Researcher: The target is a bacterial Cys-tRNA(Pro)/Cys-tRNA(Cys) deacylase, with this sequence: MVGRETRRYNASMSKSKHVSETPATQFLRRHKVEFGEHPYDYVDHGGTEESARQLGVDEHRVIKTLVMEDEHAKPLIVLMHGDRTVSTKNLARQTGAKRIEPCKPEVANRHSGFLVGGTSPFGTRKAMPVYVESSILDLDVIYLNGGRRGYLVSIDPKLLTGLLNAKSVQCASVD

The starting antibody Fv is: VH: EVQLVQSGAEVKKPGESLKISCKGSGYTFALYFIGWVRQMPGKGLEWMGIIDLRNSETRYSPSFQGQVTISADKSISTAYLQWSSLKASDTAMYYCARPNPFFGQFYFWGQGTLVTVSS VL: DIQMTQSPSSLSASVGDRVTITCRASQSIKKKLNWYQQKPGKAPKLLIYAASARQSGVPSRFSGSGSGTDFTLTISSLQPEDFATYYCQQGYGSSWTFGQGTKVEVK

Where is the site?

Modeller: It spans the target's N-terminal loop, the strand and loops from Glu34 to Asp41, the partly helical stretch from Arg53 to Arg61, and a patch around Val141. Numbering is sequential along each chain. All structures and outcomes here are computed, and no antibody has been made or measured.

Researcher: With the starting design as the baseline, how well does it bind after light-chain Lys30Arg and Lys32Arg?

Modeller: Probably less well, the prediction says. Both CDR-L1 positions keep their salt bridges to target Glu34, though the pose shifts. With the charge pairing preserved, the contacts don't explain the drop. The lysines stay.

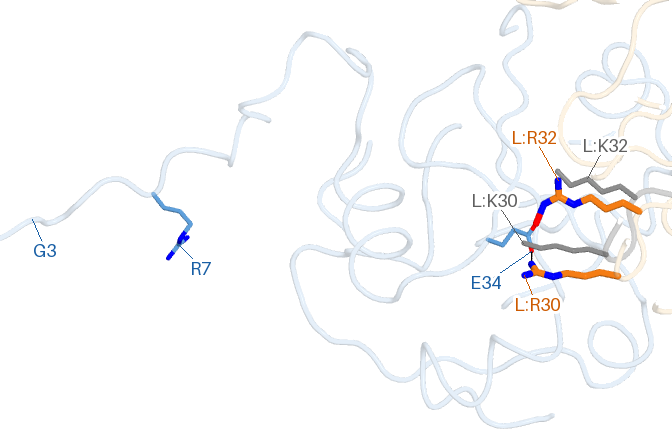
Light-chain Lys30Arg and Lys32Arg near target Glu34, with old side chains gray, new ones orange and target residues blue. Only one of the repeated predictions is pictured each time, with dashes for its possible hydrogen bonds; the text counts only contacts that most of the models share.

Researcher: Does heavy-chain Tyr32Phe with Phe102Trp gain or lose affinity against the baseline?

Modeller: It loses predicted affinity. In CDR-H1, Phe32 lacks the hydroxyl for tyrosine's hydrogen bond to the target's Pro39 backbone and rests against target Gln54. In CDR-H3, the larger Trp102 keeps target Phe35 and Gly36 but trades Glu34 for His38. Light-chain Tyr49 also loses its hydrogen bond to target Tyr143. Neither swap can be blamed alone.

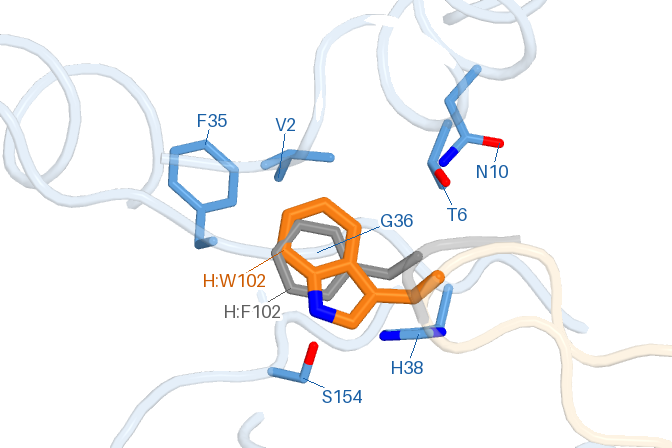
Heavy-chain Phe102Trp beside target Phe35, Gly36 and His38.

Researcher: Is the version with heavy-chain Asn55Asp and light-chain Ala53Val a better binder?

Modeller: No, it is modelled as a poorer one. In CDR-H2, Asp55 turns a glancing contact with target Lys17 into a salt bridge. In CDR-L2, Val53 lies against target Arg61 and Val141 but loses alanine's backbone hydrogen bond to target Asp140. The pose shifts and light-chain Tyr49 leaves target Val141, so the losses may outweigh the new charge pair.

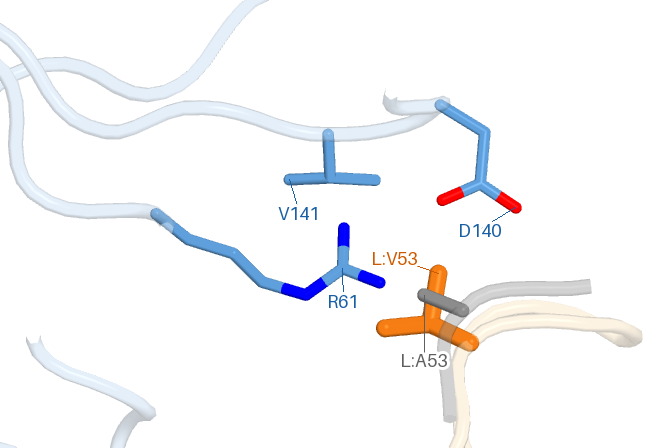
Light-chain Ala53Val beside target Arg61, Asp140 and Val141.

Researcher: How well does it bind after heavy-chain Tyr32Asp and Asp52Thr?

Modeller: Far less well, by prediction. In the baseline, Tyr32 bonds to the target's Pro39 backbone, while Asp52 in CDR-H2 only grazes target Lys17. No reliable pose emerges for the variant. Putting a short, charged side chain in place of an interface ring may be costly, though either swap could be responsible.

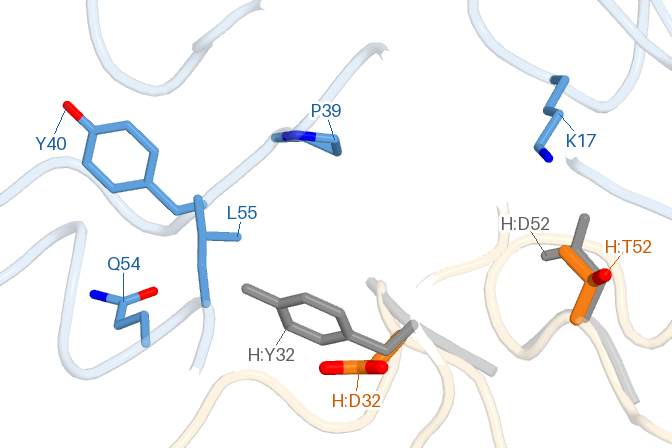
Heavy-chain Tyr32Asp and Asp52Thr laid onto the baseline pose, near target Lys17, Pro39 and Leu55.

Researcher: Is affinity gained or lost with light-chain Ala53Met and Arg54Lys?

Modeller: A large loss is predicted. In the baseline's CDR-L2, Ala53 has its backbone bond to target Asp140, and Arg54 brushes target Arg61. The variant cannot be placed with confidence. Lysine keeps the charge, so methionine's bulk is a plausible but unproven cause.

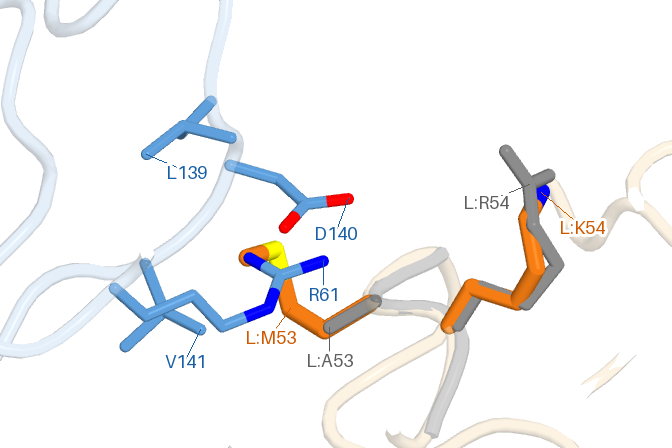
Light-chain Ala53Met and Arg54Lys laid onto the baseline pose, near target Arg61, Asp140 and Val141.

Researcher: Do heavy-chain Tyr32Leu and Phe108Ser make a better binder?

Modeller: No, a much poorer one is expected. The swaps remove the tyrosine that bonds to target Pro39 and the CDR-H3 ring that covers target Gly56. Glycine leaves its backbone accessible to a flat ring, a fit that small, polar serine probably cannot reproduce. The new pose is too uncertain to check this.

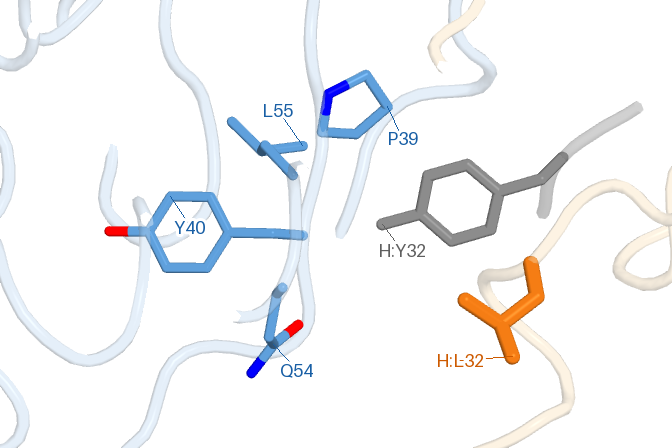
Heavy-chain Tyr32Leu with target Pro39, Tyr40, Gln54 and Leu55.

Researcher: After heavy-chain Thr28Ser and Leu31Asn, how does binding look?

Modeller: Far weaker in the prediction. In the baseline's CDR-H1, Thr28 sits against target Asp41 and hydrogen-bonds to it, while Leu31 covers target Pro39 and Tyr40. Serine drops a methyl group and asparagine offers those rings a polar amide, so lost nonpolar contact may be the cause. There is no dependable pose to confirm it.

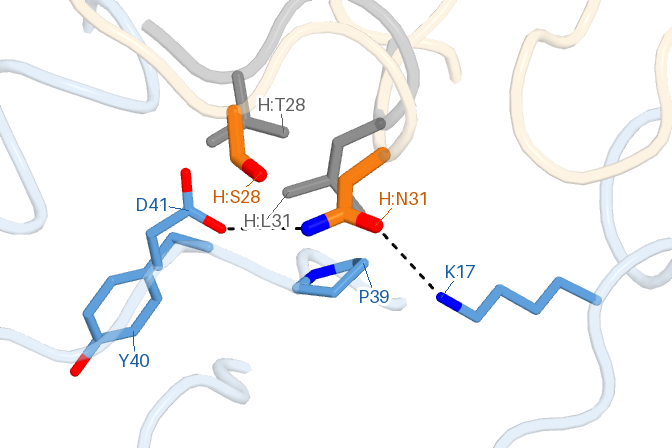
Heavy-chain Thr28Ser and Leu31Asn with target Pro39, Tyr40 and Asp41.

Researcher: Does light-chain Ala53Val with Ser94Asp gain or lose affinity?

Modeller: Computed affinity falls. In CDR-L3, Ser94 has no steady partner, and Asp94 merely skims target Tyr9. Val53 again exchanges the bond to target Asp140 for contact with Arg61 and Val141, the pose shifts, and light-chain Tyr49 comes off target Val141. The repeat casts suspicion on the branched valine, although neither round isolates it.

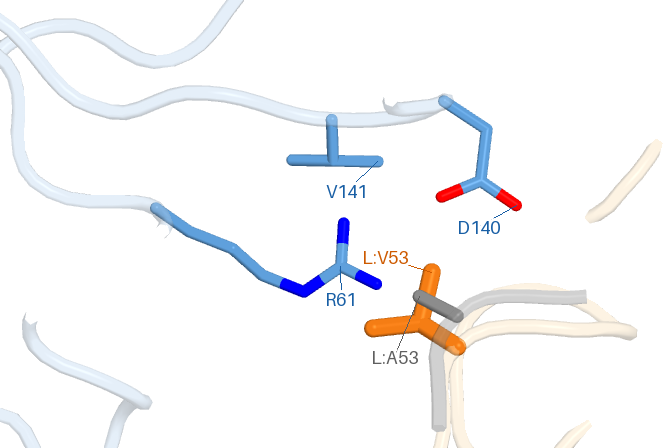
Light-chain Ala53Val among target Arg61, Asp140 and Val141.

Researcher: Is heavy-chain Tyr32Met with light-chain Arg54Tyr better than the baseline?

Modeller: No, it is predicted to be far poorer. Methionine has neither Tyr32's ring nor its hydroxyl for target Pro39, and the light-chain swap replaces a charged residue at the fringe of target Arg61. No trustworthy pose results. Aspartate, leucine and methionine at heavy-chain 32 all accompany large losses, suggesting the ring matters, though each comes with another swap.

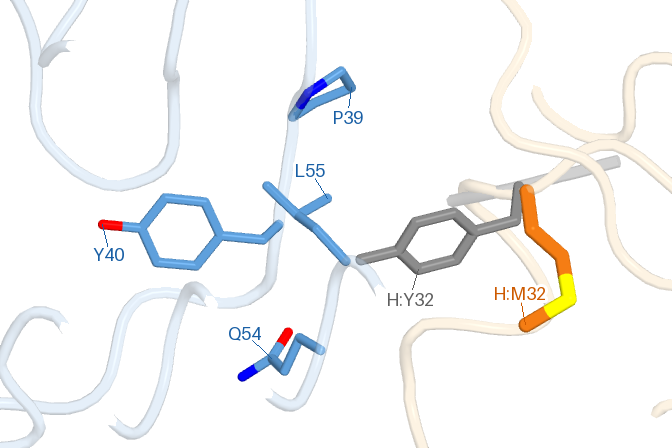
Heavy-chain Tyr32Met with target Pro39, Tyr40, Gln54 and Leu55.

Researcher: How well does it bind after heavy-chain Gly26Trp and Phe102Ser?

Modeller: Much less well, as modelled. In the baseline, Gly26 in CDR-H1 makes a backbone hydrogen bond to target Arg53, and Phe102 lies across target Glu34, Phe35 and Gly36. Tryptophan may strain a loop shaped around glycine, and serine gives up a broad packing surface. The variant's placement is unresolved, and the starting design remains the baseline.

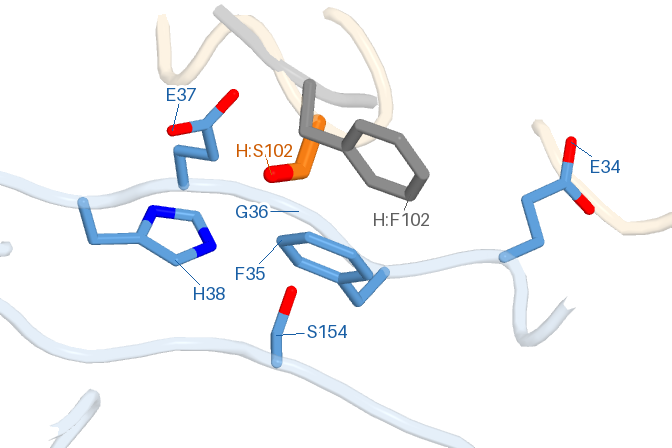
Heavy-chain Phe102Ser with target Glu34, Phe35 and Gly36.

Researcher: Does heavy-chain Tyr32Phe with light-chain Ser94Leu gain or lose affinity?

Modeller: It gains predicted affinity and becomes the baseline. Phe32 gives up the bond to target Pro39 and settles against target Leu55, a good nonpolar match. Leu94 just reaches target Glu5, where serine had no steady contact. The pose shifts, bringing heavy-chain Arg59 against target Tyr9. The credit cannot be divided, but the tyrosine hydroxyl appears dispensable here.

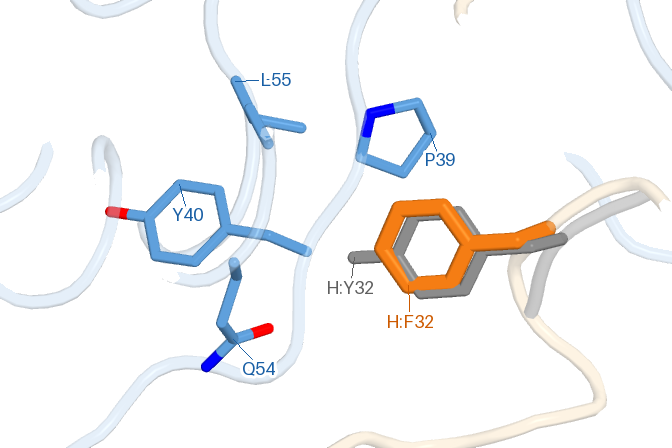
Heavy-chain Tyr32Phe with target Pro39, Tyr40, Gln54 and Leu55.

Researcher: Does adding heavy-chain Thr28Arg and Arg54Glu give a better binder?

Modeller: Yes, the prediction favors it, and both swaps carry forward. Arg28 stays against target Asp41 and replaces threonine's hydrogen bond with a salt bridge. In CDR-H2, Arg54 rests on target Ser14, whereas Glu54 lightly touches target Lys17, which now forms a salt bridge with heavy-chain Asp52. Better charge matching plausibly outweighs the light-chain losses: Lys32's bridge to target Glu34 and Tyr49's contact with target Val141.

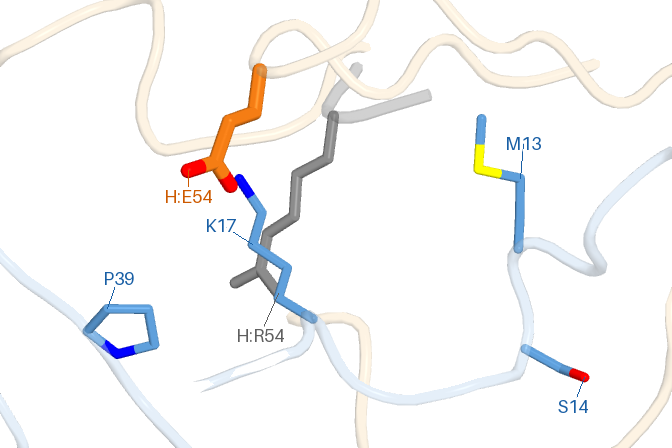
Heavy-chain Arg54Glu near target Ser14 and Lys17.

Researcher: After heavy-chain Phe102Ile and light-chain Ser56Lys, how well does it bind?

Modeller: It is expected to bind far less well, so the baseline stands. The pose is different. Where Phe102 covers target Glu34 through Gly36, Ile102 meets target Val33, Leu159, Gly162 and Leu163. In CDR-L2, Ser56 sits against target Asp58, but Lys56 only grazes target Asp140. The original fit may need the flat ring, the small serine, or both.

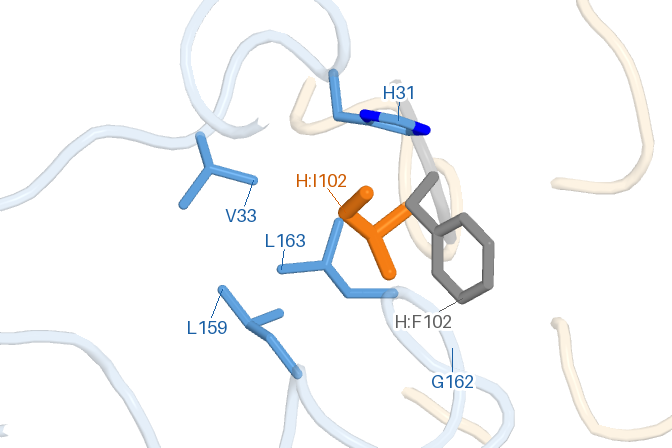
Heavy-chain Phe102Ile near target Val33, Leu159, Gly162 and Leu163, with the old binder laid onto the new pose.

Researcher: Do heavy-chain Phe33Val and Gln105Asn raise or lower affinity?

Modeller: They raise computed affinity and join the baseline. In CDR-H1, Phe33 leans on target Met13, while the smaller Val33 scarcely reaches target Tyr9. Neither residue at CDR-H3 position 105 holds a steady target contact. Elsewhere, heavy-chain Phe102 and Phe103 gain contact with target His38, and Phe103 with target Tyr143, while light-chain Lys30 loses its bridge to target Glu34. The benefit may be indirect, with smaller side chains letting the CDR-H3 rings settle.

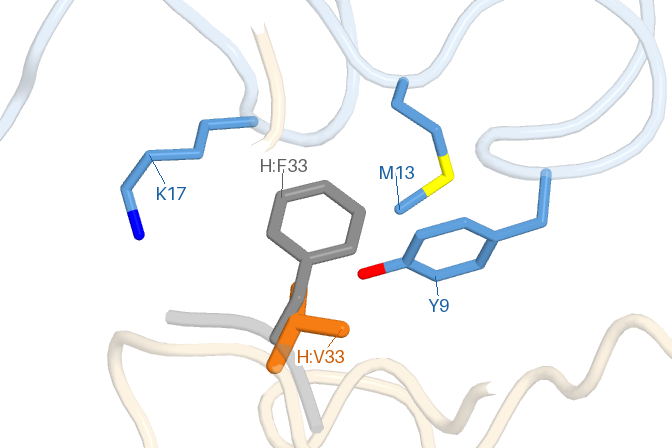
Heavy-chain Phe33Val near target Tyr9, Met13 and Lys17.

Researcher: Is the version with heavy-chain Phe108Leu and light-chain Ala53Gly a better binder?

Modeller: No, it is modelled as far poorer. Leucine removes the ring over target Gly56. Ala53 by now only brushes target Arg61, Asp140 and Val141, but glycine could loosen its loop. Without a credible pose the cause is uncertain, though both replacements of heavy-chain Phe108 accompany large losses.

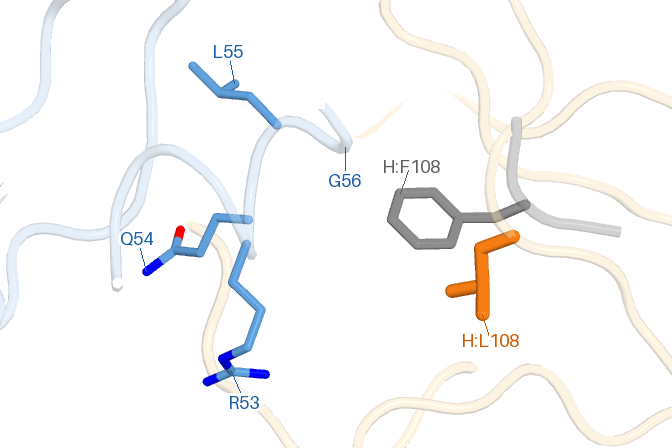
Heavy-chain Phe108Leu with target Gln54, Leu55 and Gly56.

Researcher: Which design is best overall?

Modeller: The one carrying heavy-chain Thr28Arg, Tyr32Phe, Phe33Val, Arg54Glu and Gln105Asn with light-chain Ser94Leu. It is predicted to bind far better than the start, with a confidently modelled interface. Its sequence is: VH: EVQLVQSGAEVKKPGESLKISCKGSGYRFALFVIGWVRQMPGKGLEWMGIIDLENSETRYSPSFQGQVTISADKSISTAYLQWSSLKASDTAMYYCARPNPFFGNFYFWGQGTLVTVSS VL: DIQMTQSPSSLSASVGDRVTITCRASQSIKKKLNWYQQKPGKAPKLLIYAASARQSGVPSRFSGSGSGTDFTLTISSLQPEDFATYYCQQGYGLSWTFGQGTKVEVK

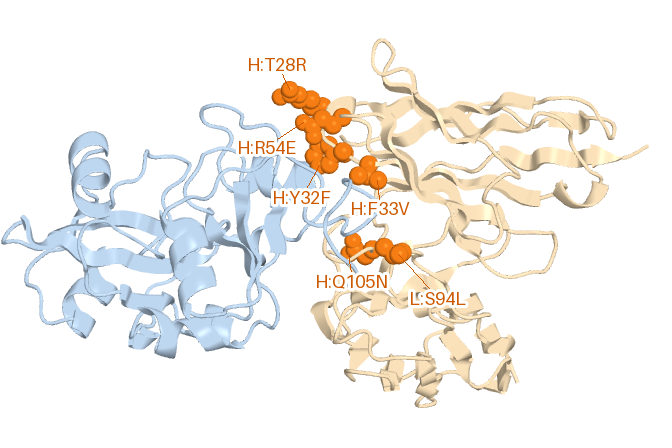
The whole final complex, target pale blue and binder pale orange, with side chains that differ from the start as orange spheres.

Researcher: What does this target want from a binder?

Modeller: The predictions favor an aromatic heavy-chain CDR-H3: Phe102 over target Phe35, Gly36 and His38, Phe103 against target His38 and Tyr143, and Tyr107 and Phe108 over target Gly56. In CDR-H1, they favor a ring at 32 and nonpolar Leu31 against target Tyr40.

They also favor complementary charges, with heavy-chain Arg28 bridging to target Asp41 and, in the final design, heavy-chain Glu54 to target Lys17. Hydrogen bonds complete the interface. Heavy-chain Gly26, Arg98 and Asn100 reach target Arg53, Gln54 and His38 respectively, and light-chain Tyr49, Ser52 and Gln55 reach target Tyr143, Asp140 and Gly56. The salt bridges to target Glu34 appear expendable.

Since every round pairs its swaps, preferences at single positions remain inferences. Within that limit, the predictions favor keeping light-chain Ala53 and avoiding nonaromatic side chains at heavy-chain 32, 102 and 108.